# Side-chain replacements in a minibinder against dTTP/UTP pyrophosphatase

The target was a bacterial dTTP/UTP pyrophosphatase.

Target sequence: MKRKSIPIILASSSPRREKLLQQLNLKFRVEKVEVDESRLKGERPIQMVKRLAMMKLVKAISHSVEGVIITADTIVVLNNEVLGKPSTKKDAFKTLKKLSGKRHFVYTGFAVYNTFTNKLVNSYEKTSVYFRKMSNAEIQDYINTGSPMDKAGAYGIQDDFGAVFIQKICGCYYNVVGLPLTKVYRAIQEVSI

Starting binder sequence: QTSANVGRHYLDPVEYIFRGAAARAAAEGDEEAEEALDAMDIIVEFDPNSGTYTVTYRPQELQ

Predicted structure:
Amino acid sequence: MKRKSIPIILASSSPRREKLLQQLNLKFRVEKVEVDESRLKGERPIQMVKRLAMMKLVKAISHSVEGVIITADTIVVLNNEVLGKPSTKKDAFKTLKKLSGKRHFVYTGFAVYNTFTNKLVNSYEKTSVYFRKMSNAEIQDYINTGSPMDKAGAYGIQDDFGAVFIQKICGCYYNVVGLPLTKVYRAIQEVSI
Amino acid sequence: QTSANVGRHYLDPVEYIFRGAAARAAAEGDEEAEEALDAMDIIVEFDPNSGTYTVTYRPQELQ
Repeated sequence: MKRKSIPIILASSSPRREKLLQQLNLKFRVEKVEVDESRLKGERPIQMVKRLAMMKLVKAISHSVEGVIITADTIVVLNNEVLGKPSTKKDAFKTLKKLSGKRHFVYTGFAVYNTFTNKLVNSYEKTSVYFRKMSNAEIQDYINTGSPMDKAGAYGIQDDFGAVFIQKICGCYYNVVGLPLTKVYRAIQEVSI
Repeated sequence: QTSANVGRHYLDPVEYIFRGAAARAAAEGDEEAEEALDAMDIIVEFDPNSGTYTVTYRPQELQ
């Protein structure tokens, strides 16, 4: 649909989300926002990611950002445990050992808000990810690259050696990277009318 | 008061949270209902004629 050039703003500190959104051939800019990403007591995964996406949206609005604002939050969940970004290489090793040979879930919550129409969509995506068993040597070699340290679950899938540990996924690939492009693109269209 | 710009109305986060809390209170004590509510898309629309927000809980499309 042809429309006037409404600014699109990715309100995120994630380089992976920026790279993903570039695939849509939309002009956009990045507004870095940060919030307290702590899990609330008793909070379920979908509840958490949808809330954090909304918290980032509120922060972006406080920066007087105008246009179509996109926020997101991504978590890795194994047996109801949220596996965050590792603080140390030792933590990264423990996380990857937990994931080895198991199925886990990646959840991304997102919010798309148009400040001109005042229409908001808050939604989520869930993807199953299956790891093959990994040797201690493989895990240590991966960690020594440094790549796991800025990623939830201590692994990546796009342009990342972590791809060789993933046996299969069931669901949206882009969700595992950090932004479920189909759902986000449809939400952008919905808030624009 | 809202922090409205000229000719615009910003989303009121308090209104969004309030509507969500009311829906969750209605599902309280039923884990299956609470999980189903988690899985709903939340659509918020502002009606400039009435000056009010409408919050809709919408099931995701079947895959």

All structures and outcomes here were predicted by a model rather than measured, and real binding may differ.

## The first helix and first strand

The first candidate put glutamate in place of Arg8, a residue of the binder's first helix with no stable target contact. The charge reversal was predicted to be tolerated, and the starting design remained the running best. Glu8 made no stable contact either, which probably explains the indifference.

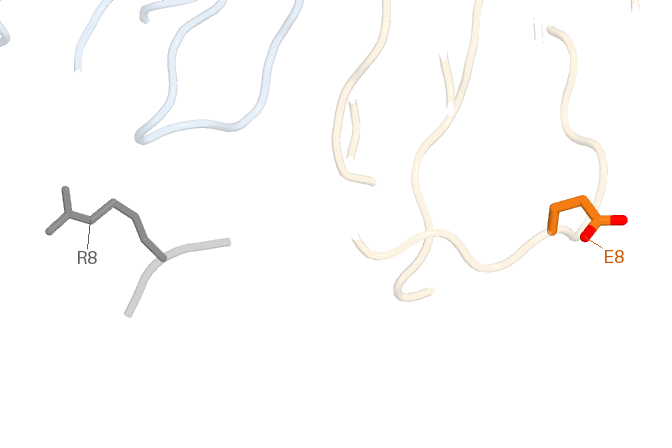
Glutamate (orange) in place of Arg8 (gray), with the old binder overlaid on the new pose and no target residue (blue elsewhere) near enough to draw. Here and below, any dashes link polar atoms that lie close in one sampled model; some don't hold up in repeat predictions, and the text doesn't count them.

Alanine in place of Pro13 altered another helix residue without a lasting contact. Predicted affinity was about the same, and proline stayed. Alanine found no partner, although the binder shifted, bringing its Tyr10 against target Tyr113 and its Leu11 against target Val58 and Ile61.

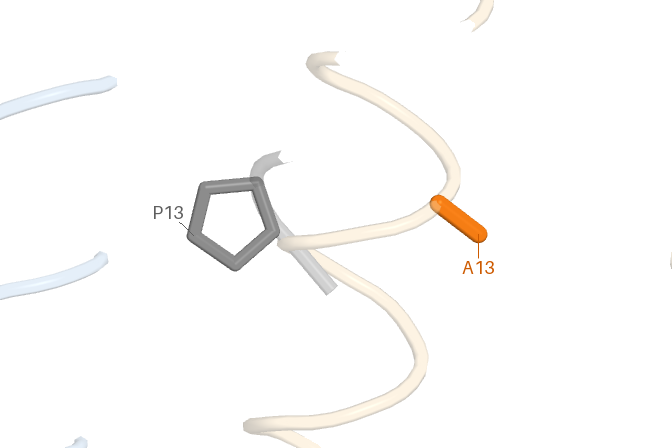
Alanine in place of Pro13, with the old binder overlaid on the new pose and no target residue nearby.

On the binder's first strand, arginine was tried in place of Phe46, which grazed target Asn118. The replacement was predicted to be neutral and was not kept. Arg46 lay against Asn118, suggesting that a long polar side chain could serve here as well as a ring.

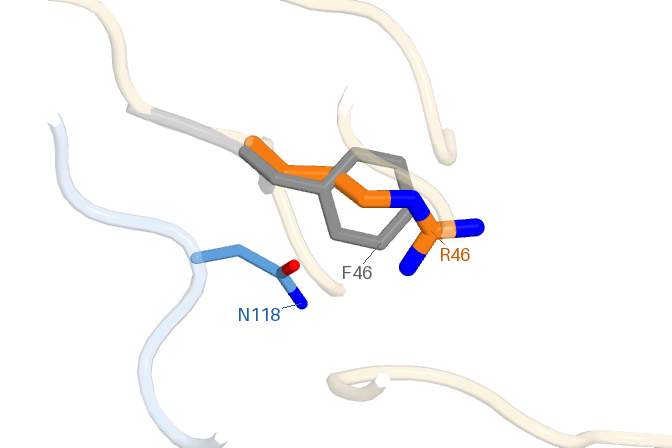
Arginine in place of Phe46, beside target Asn118.

The next candidate had lysine in place of Gly7, which lacked a steady contact, and threonine in place of Ile42, which rested against target Lys50 and formed a backbone hydrogen bond with target Asn122. Predicted affinity was essentially unchanged, and neither replacement was retained. Lys7 stayed free, while Thr42 lost the packing but kept the bond, which requires no particular side chain.

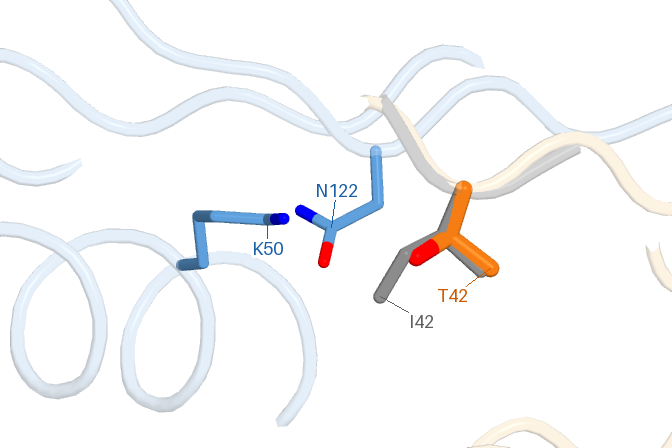
Threonine in place of Ile42, with target Lys50 and Asn122.

Tyrosine in place of Pro13 was then combined with aspartate in place of Glu28; neither old residue consistently touched the target. Predicted affinity was much higher, and this candidate became the running best. Tyr13 packed against target Met54 and Leu120 and hydrogen-bonded to target Asn122, while Asp28 made no stable contact. In the shifted pose, binder Val6 and Tyr10 met target Tyr113, and Tyr10 also reached Met54. A ring covering nonpolar surface and carrying a hydroxyl plausibly suited this site, though this candidate alone could not separate the two replacements.

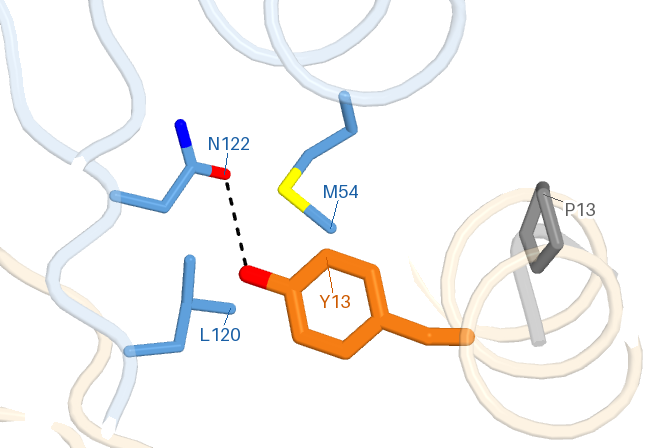
Tyrosine in place of Pro13, with target Met54, Leu120 and Asn122 and the old binder overlaid on the new pose.

Phenylalanine went in place of His9, which had no persistent target contact in the running best. The replacement was predicted to be advantageous and was carried forward. Phe9 also lacked a partner, and binder Ala22 lost contact with target Leu40, so the contacts did not explain the gain.

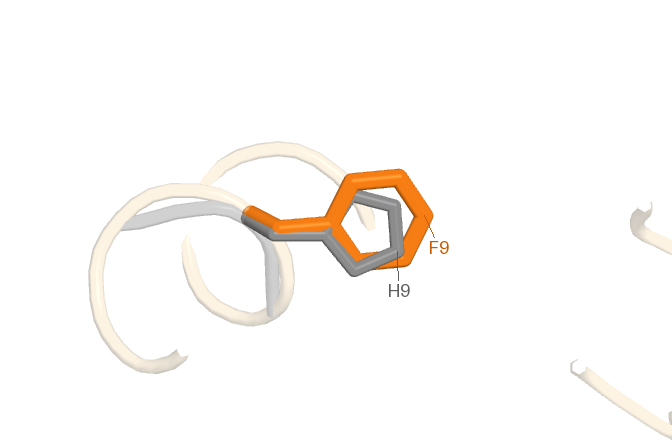
Phenylalanine in place of His9, with no target residue close enough to show.

## The terminal loop, second helix and first strand

Serine was tried in place of Gln60, a binder loop residue that hydrogen-bonded to target Ser123, Lys183 and the backbone of Tyr124, and also packed against that tyrosine. Predicted affinity barely moved, and glutamine stayed. Ser60 kept only the Lys183 bond, while binder Phe46 gained a backbone bond with target Asn118. The lost contacts may have mattered little or been offset.

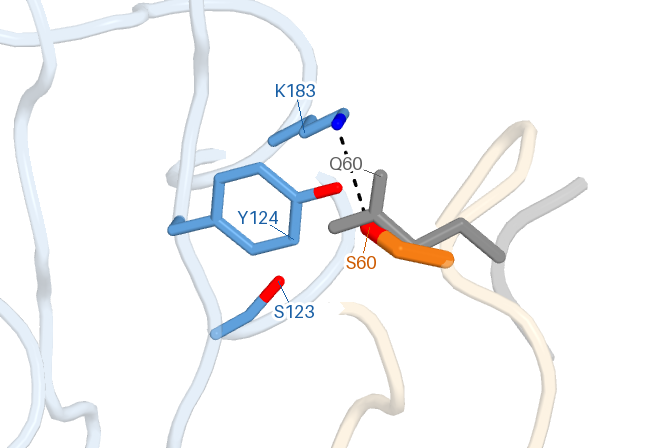
Serine in place of Gln60, with target Ser123, Tyr124 and Lys183.

Another candidate carried aspartate in place of Glu35, which brushed target Arg44 from the second helix, and threonine in place of Ile42, the partner of target Lys50 and Asn122. The pair was predicted to be damaging and was dropped. Asp35 still brushed Arg44, and Thr42 again kept only its backbone bond. Despite new packing elsewhere, binder Tyr13 lost target Leu120 and Asn122, and binder Asp38 lost target Ile46. These losses may account for the decline, but neither replacement could be singled out.

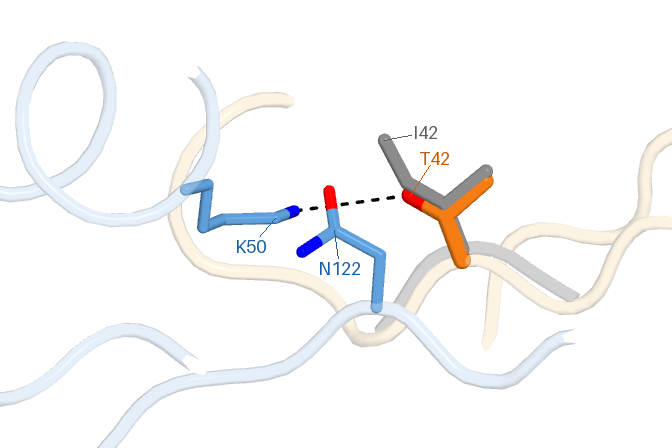
Threonine in place of Ile42, shown with target Lys50 and Asn122.

## The target helix around Lys50 and Met54

Proline was restored in place of Tyr13, which contacted target Met54, Leu120 and Asn122. Predicted affinity was much lower, so tyrosine stayed. Pro13 touched target Met54 and Val58 but made no hydrogen bond, and binder Ser3, Val6 and Tyr10 lost contacts as the pose shifted. Because Asp28 remained, this isolated the value of Tyr13. Alanine had earlier done no better than proline, suggesting that the ring and hydroxyl mattered more than removing proline from a helix.

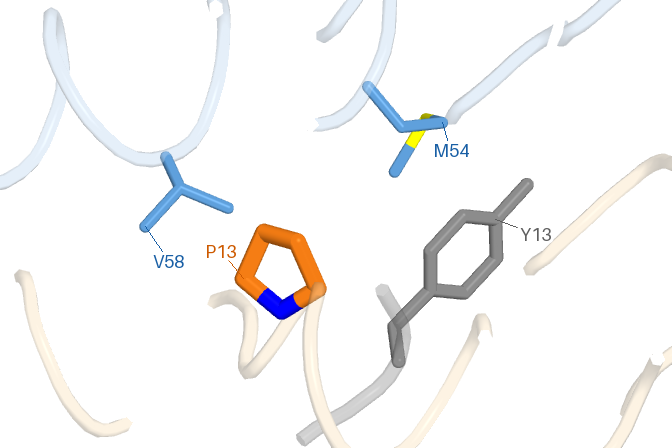
Proline in place of Tyr13, with target Met54 and Val58 and the old binder overlaid on the new pose.

Glutamate in place of Phe18 was paired with threonine in place of Ile42. From the first helix, Phe18 lay against target Gln47, Lys50 and Arg51, while Ile42 met target Lys50 and Asn122. The combination was predicted to be severely damaging and was discarded. Glu18 held no stable contact, Thr42 retained just its backbone bond, and the binder moved, losing contacts near the start of its first helix. Removing two nonpolar side chains from Lys50 may have loosened the interface.

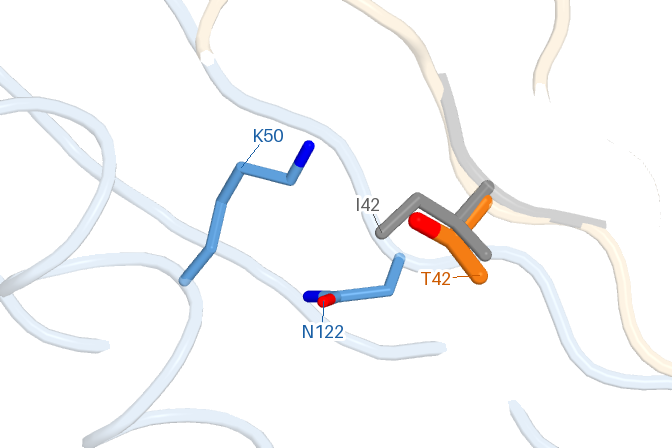
Threonine in place of Ile42, alongside target Lys50 and Asn122.

Glutamate in place of Phe18 was next tried alone, removing the ring from target Gln47, Lys50 and Arg51. Predicted affinity was far lower, and the running best stood. Glu18 found no steady partner despite the nearby positive charges, and binder Ser3, Tyr10 and Tyr13 each lost a contact. Lysine and arginine have long hydrocarbon stems, and this patch apparently favored a ring across them over an opposite charge.

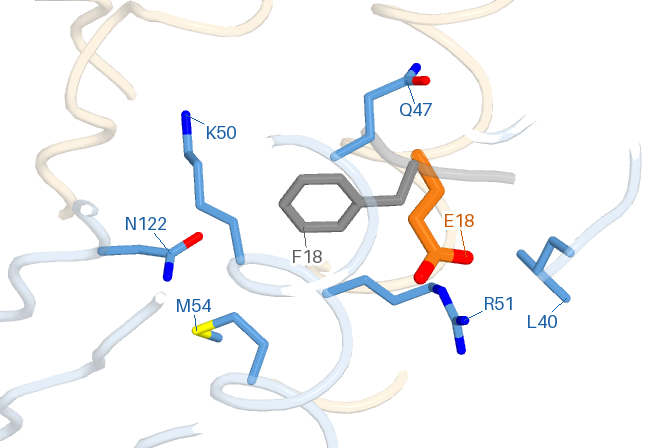
Glutamate in place of Phe18, with target Leu40, Gln47, Lys50, Arg51, Met54 and Asn122.

## The target strand around Leu120 and its neighboring helix

One candidate had leucine in place of Asp41, which touched and hydrogen-bonded to target Ser123, and serine in place of Phe46, which now rested on target Asn118. These replacements were predicted to be highly damaging and were not kept. No reliable pose emerged, so new contacts could not be assigned. Changing both ends of the binder strand may have disrupted its pairing with the target strand, but the share of each was unknown.

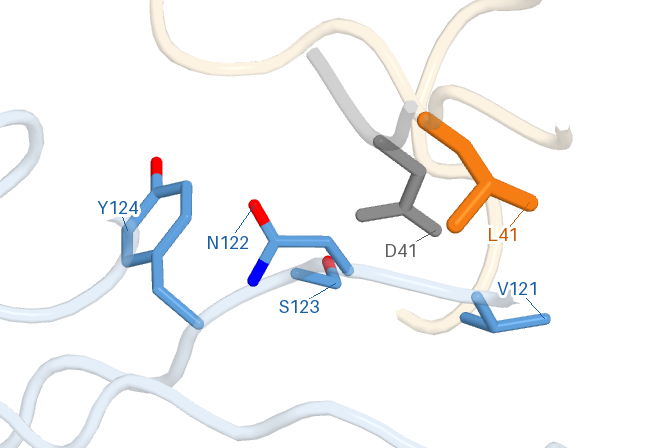
Leucine in place of Asp41, with target Val121, Asn122, Ser123 and Tyr124.

Isoleucine then went in place of both Tyr10, which packed against target Met54, Tyr113 and Leu120, and Val44, which touched Leu120 and shared a backbone bond with it. Predicted affinity was lower, leaving the running best unchanged. Ile10 reached target Met54, Leu57, Val58 and Leu120 but not Tyr113, and Ile44 kept only the backbone bond. Binder Tyr13 also lost its packing. The branched side chain at position 10 may have supported this cluster less well than a ring, although its effect was not isolated.

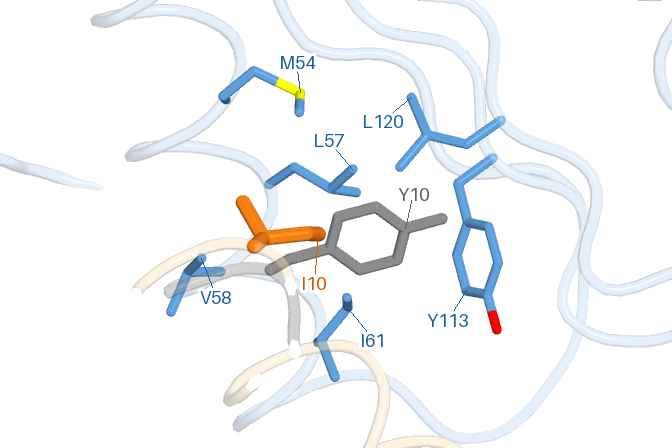
Isoleucine in place of Tyr10, with target Met54, Leu57, Val58, Ile61, Tyr113 and Leu120.

Lysine in place of Phe18, the ring on target Gln47, Lys50 and Arg51, accompanied isoleucine in place of Val44, the partner of target Leu120. Much lower affinity was predicted, and both were set aside. Ile44 preserved the bond and the packing, whereas Lys18 made no lasting contact. The pose shifted, bringing binder Phe9 onto the target while Ser3, Val6 and Tyr10 lost contacts. Given the result with glutamate alone, losing the Phe18 ring was the likelier cause.

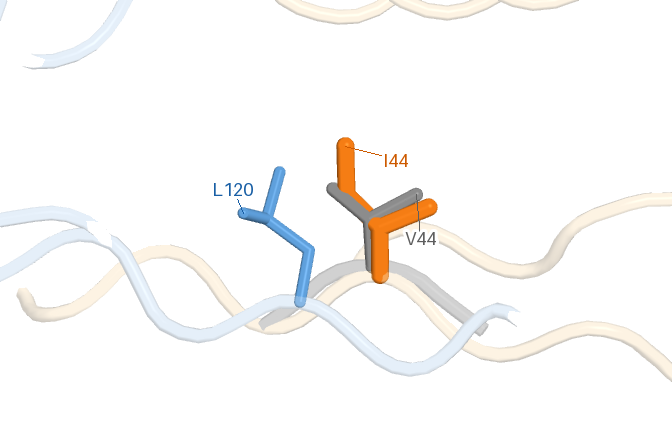
Isoleucine in place of Val44, beside target Leu120.

## The region around target Arg44

Aspartate was tried in place of Glu31, a residue in the loop between the binder's helices with no steady target contact. Predicted affinity was higher, making this the running best. Asp31 had no stable contact either, but binder Ala22 settled against target Leu40 and Glu43, and binder Ala25 against target Gly42. Binder Tyr13, Val14 and Ile42 each lost some packing. Any benefit was presumably indirect, and these mixed changes did not clearly explain it.

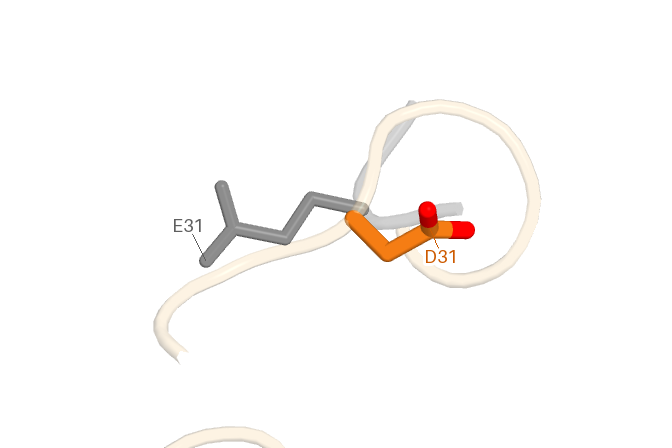
Aspartate in place of Glu31, with no target residue within drawing distance.

Valine in place of Gly7, which skimmed target Val58 and Ile61, was combined with serine in place of Asp38. That second-helix aspartate formed a salt bridge with target Arg44, packed against target Ile46 and Gln47, and bonded through its backbone to target Lys50. The candidate was predicted to be strongly damaging and was rejected. Val7 packed against target Leu57, Val58 and Ile61, while Ser38 kept only Gln47 and Lys50. The missing salt bridge could have been responsible, as could the added bulk at position 7, near which binder Tyr10 and Leu11 lost contacts.

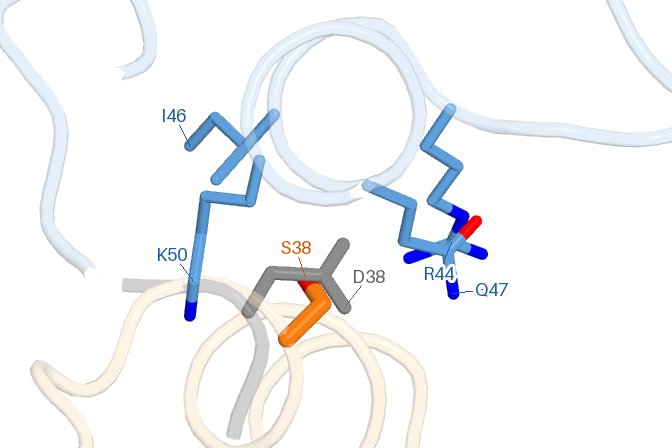
Serine in place of Asp38, with target Arg44, Ile46, Gln47 and Lys50.

## The whole interface

The best design overall carried Phe9, Tyr13, Asp28 and Asp31, and its predicted affinity was much higher than that of the starting design.

Final binder sequence: QTSANVGRFYLDYVEYIFRGAAARAAADGDDEAEEALDAMDIIVEFDPNSGTYTVTYRPQELQ

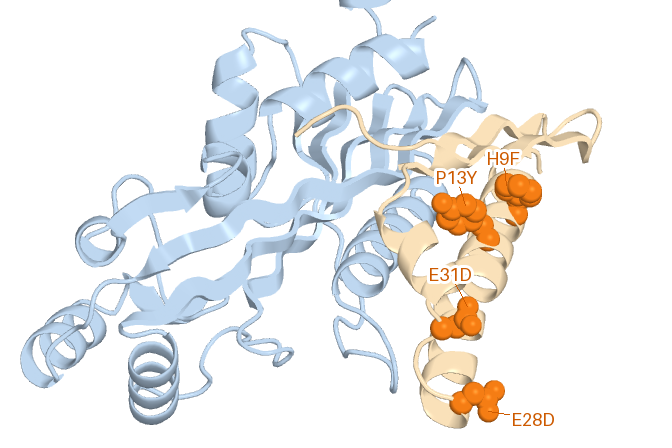
The final complex, with the target in pale blue, the binder in pale orange and side chains that differ from the start as orange spheres.

The predictions favored aromatic side chains along the binder's first helix. Support was clearest for Tyr13, covering target Met54 and bonding to Asn122, and for Phe18, lying across target Gln47, Lys50 and Arg51. Proline at position 13 and either charge at position 18 were disfavored. Paired replacements gave weaker support for keeping Tyr10 against target Tyr113, Asp38 beside target Arg44 and Asp41 at target Ser123.

The modelled interface also paired the backbone of binder residues 42, 44 and 46 with target Asn122, Leu120 and Asn118. Arginine at position 46 was tolerated, as were glutamate at 8 and serine at 60, but leucine at 41 together with serine at 46 was a combination to avoid. Finally, the predictions favored Phe9 and Asp31, although neither held a steady contact with the target.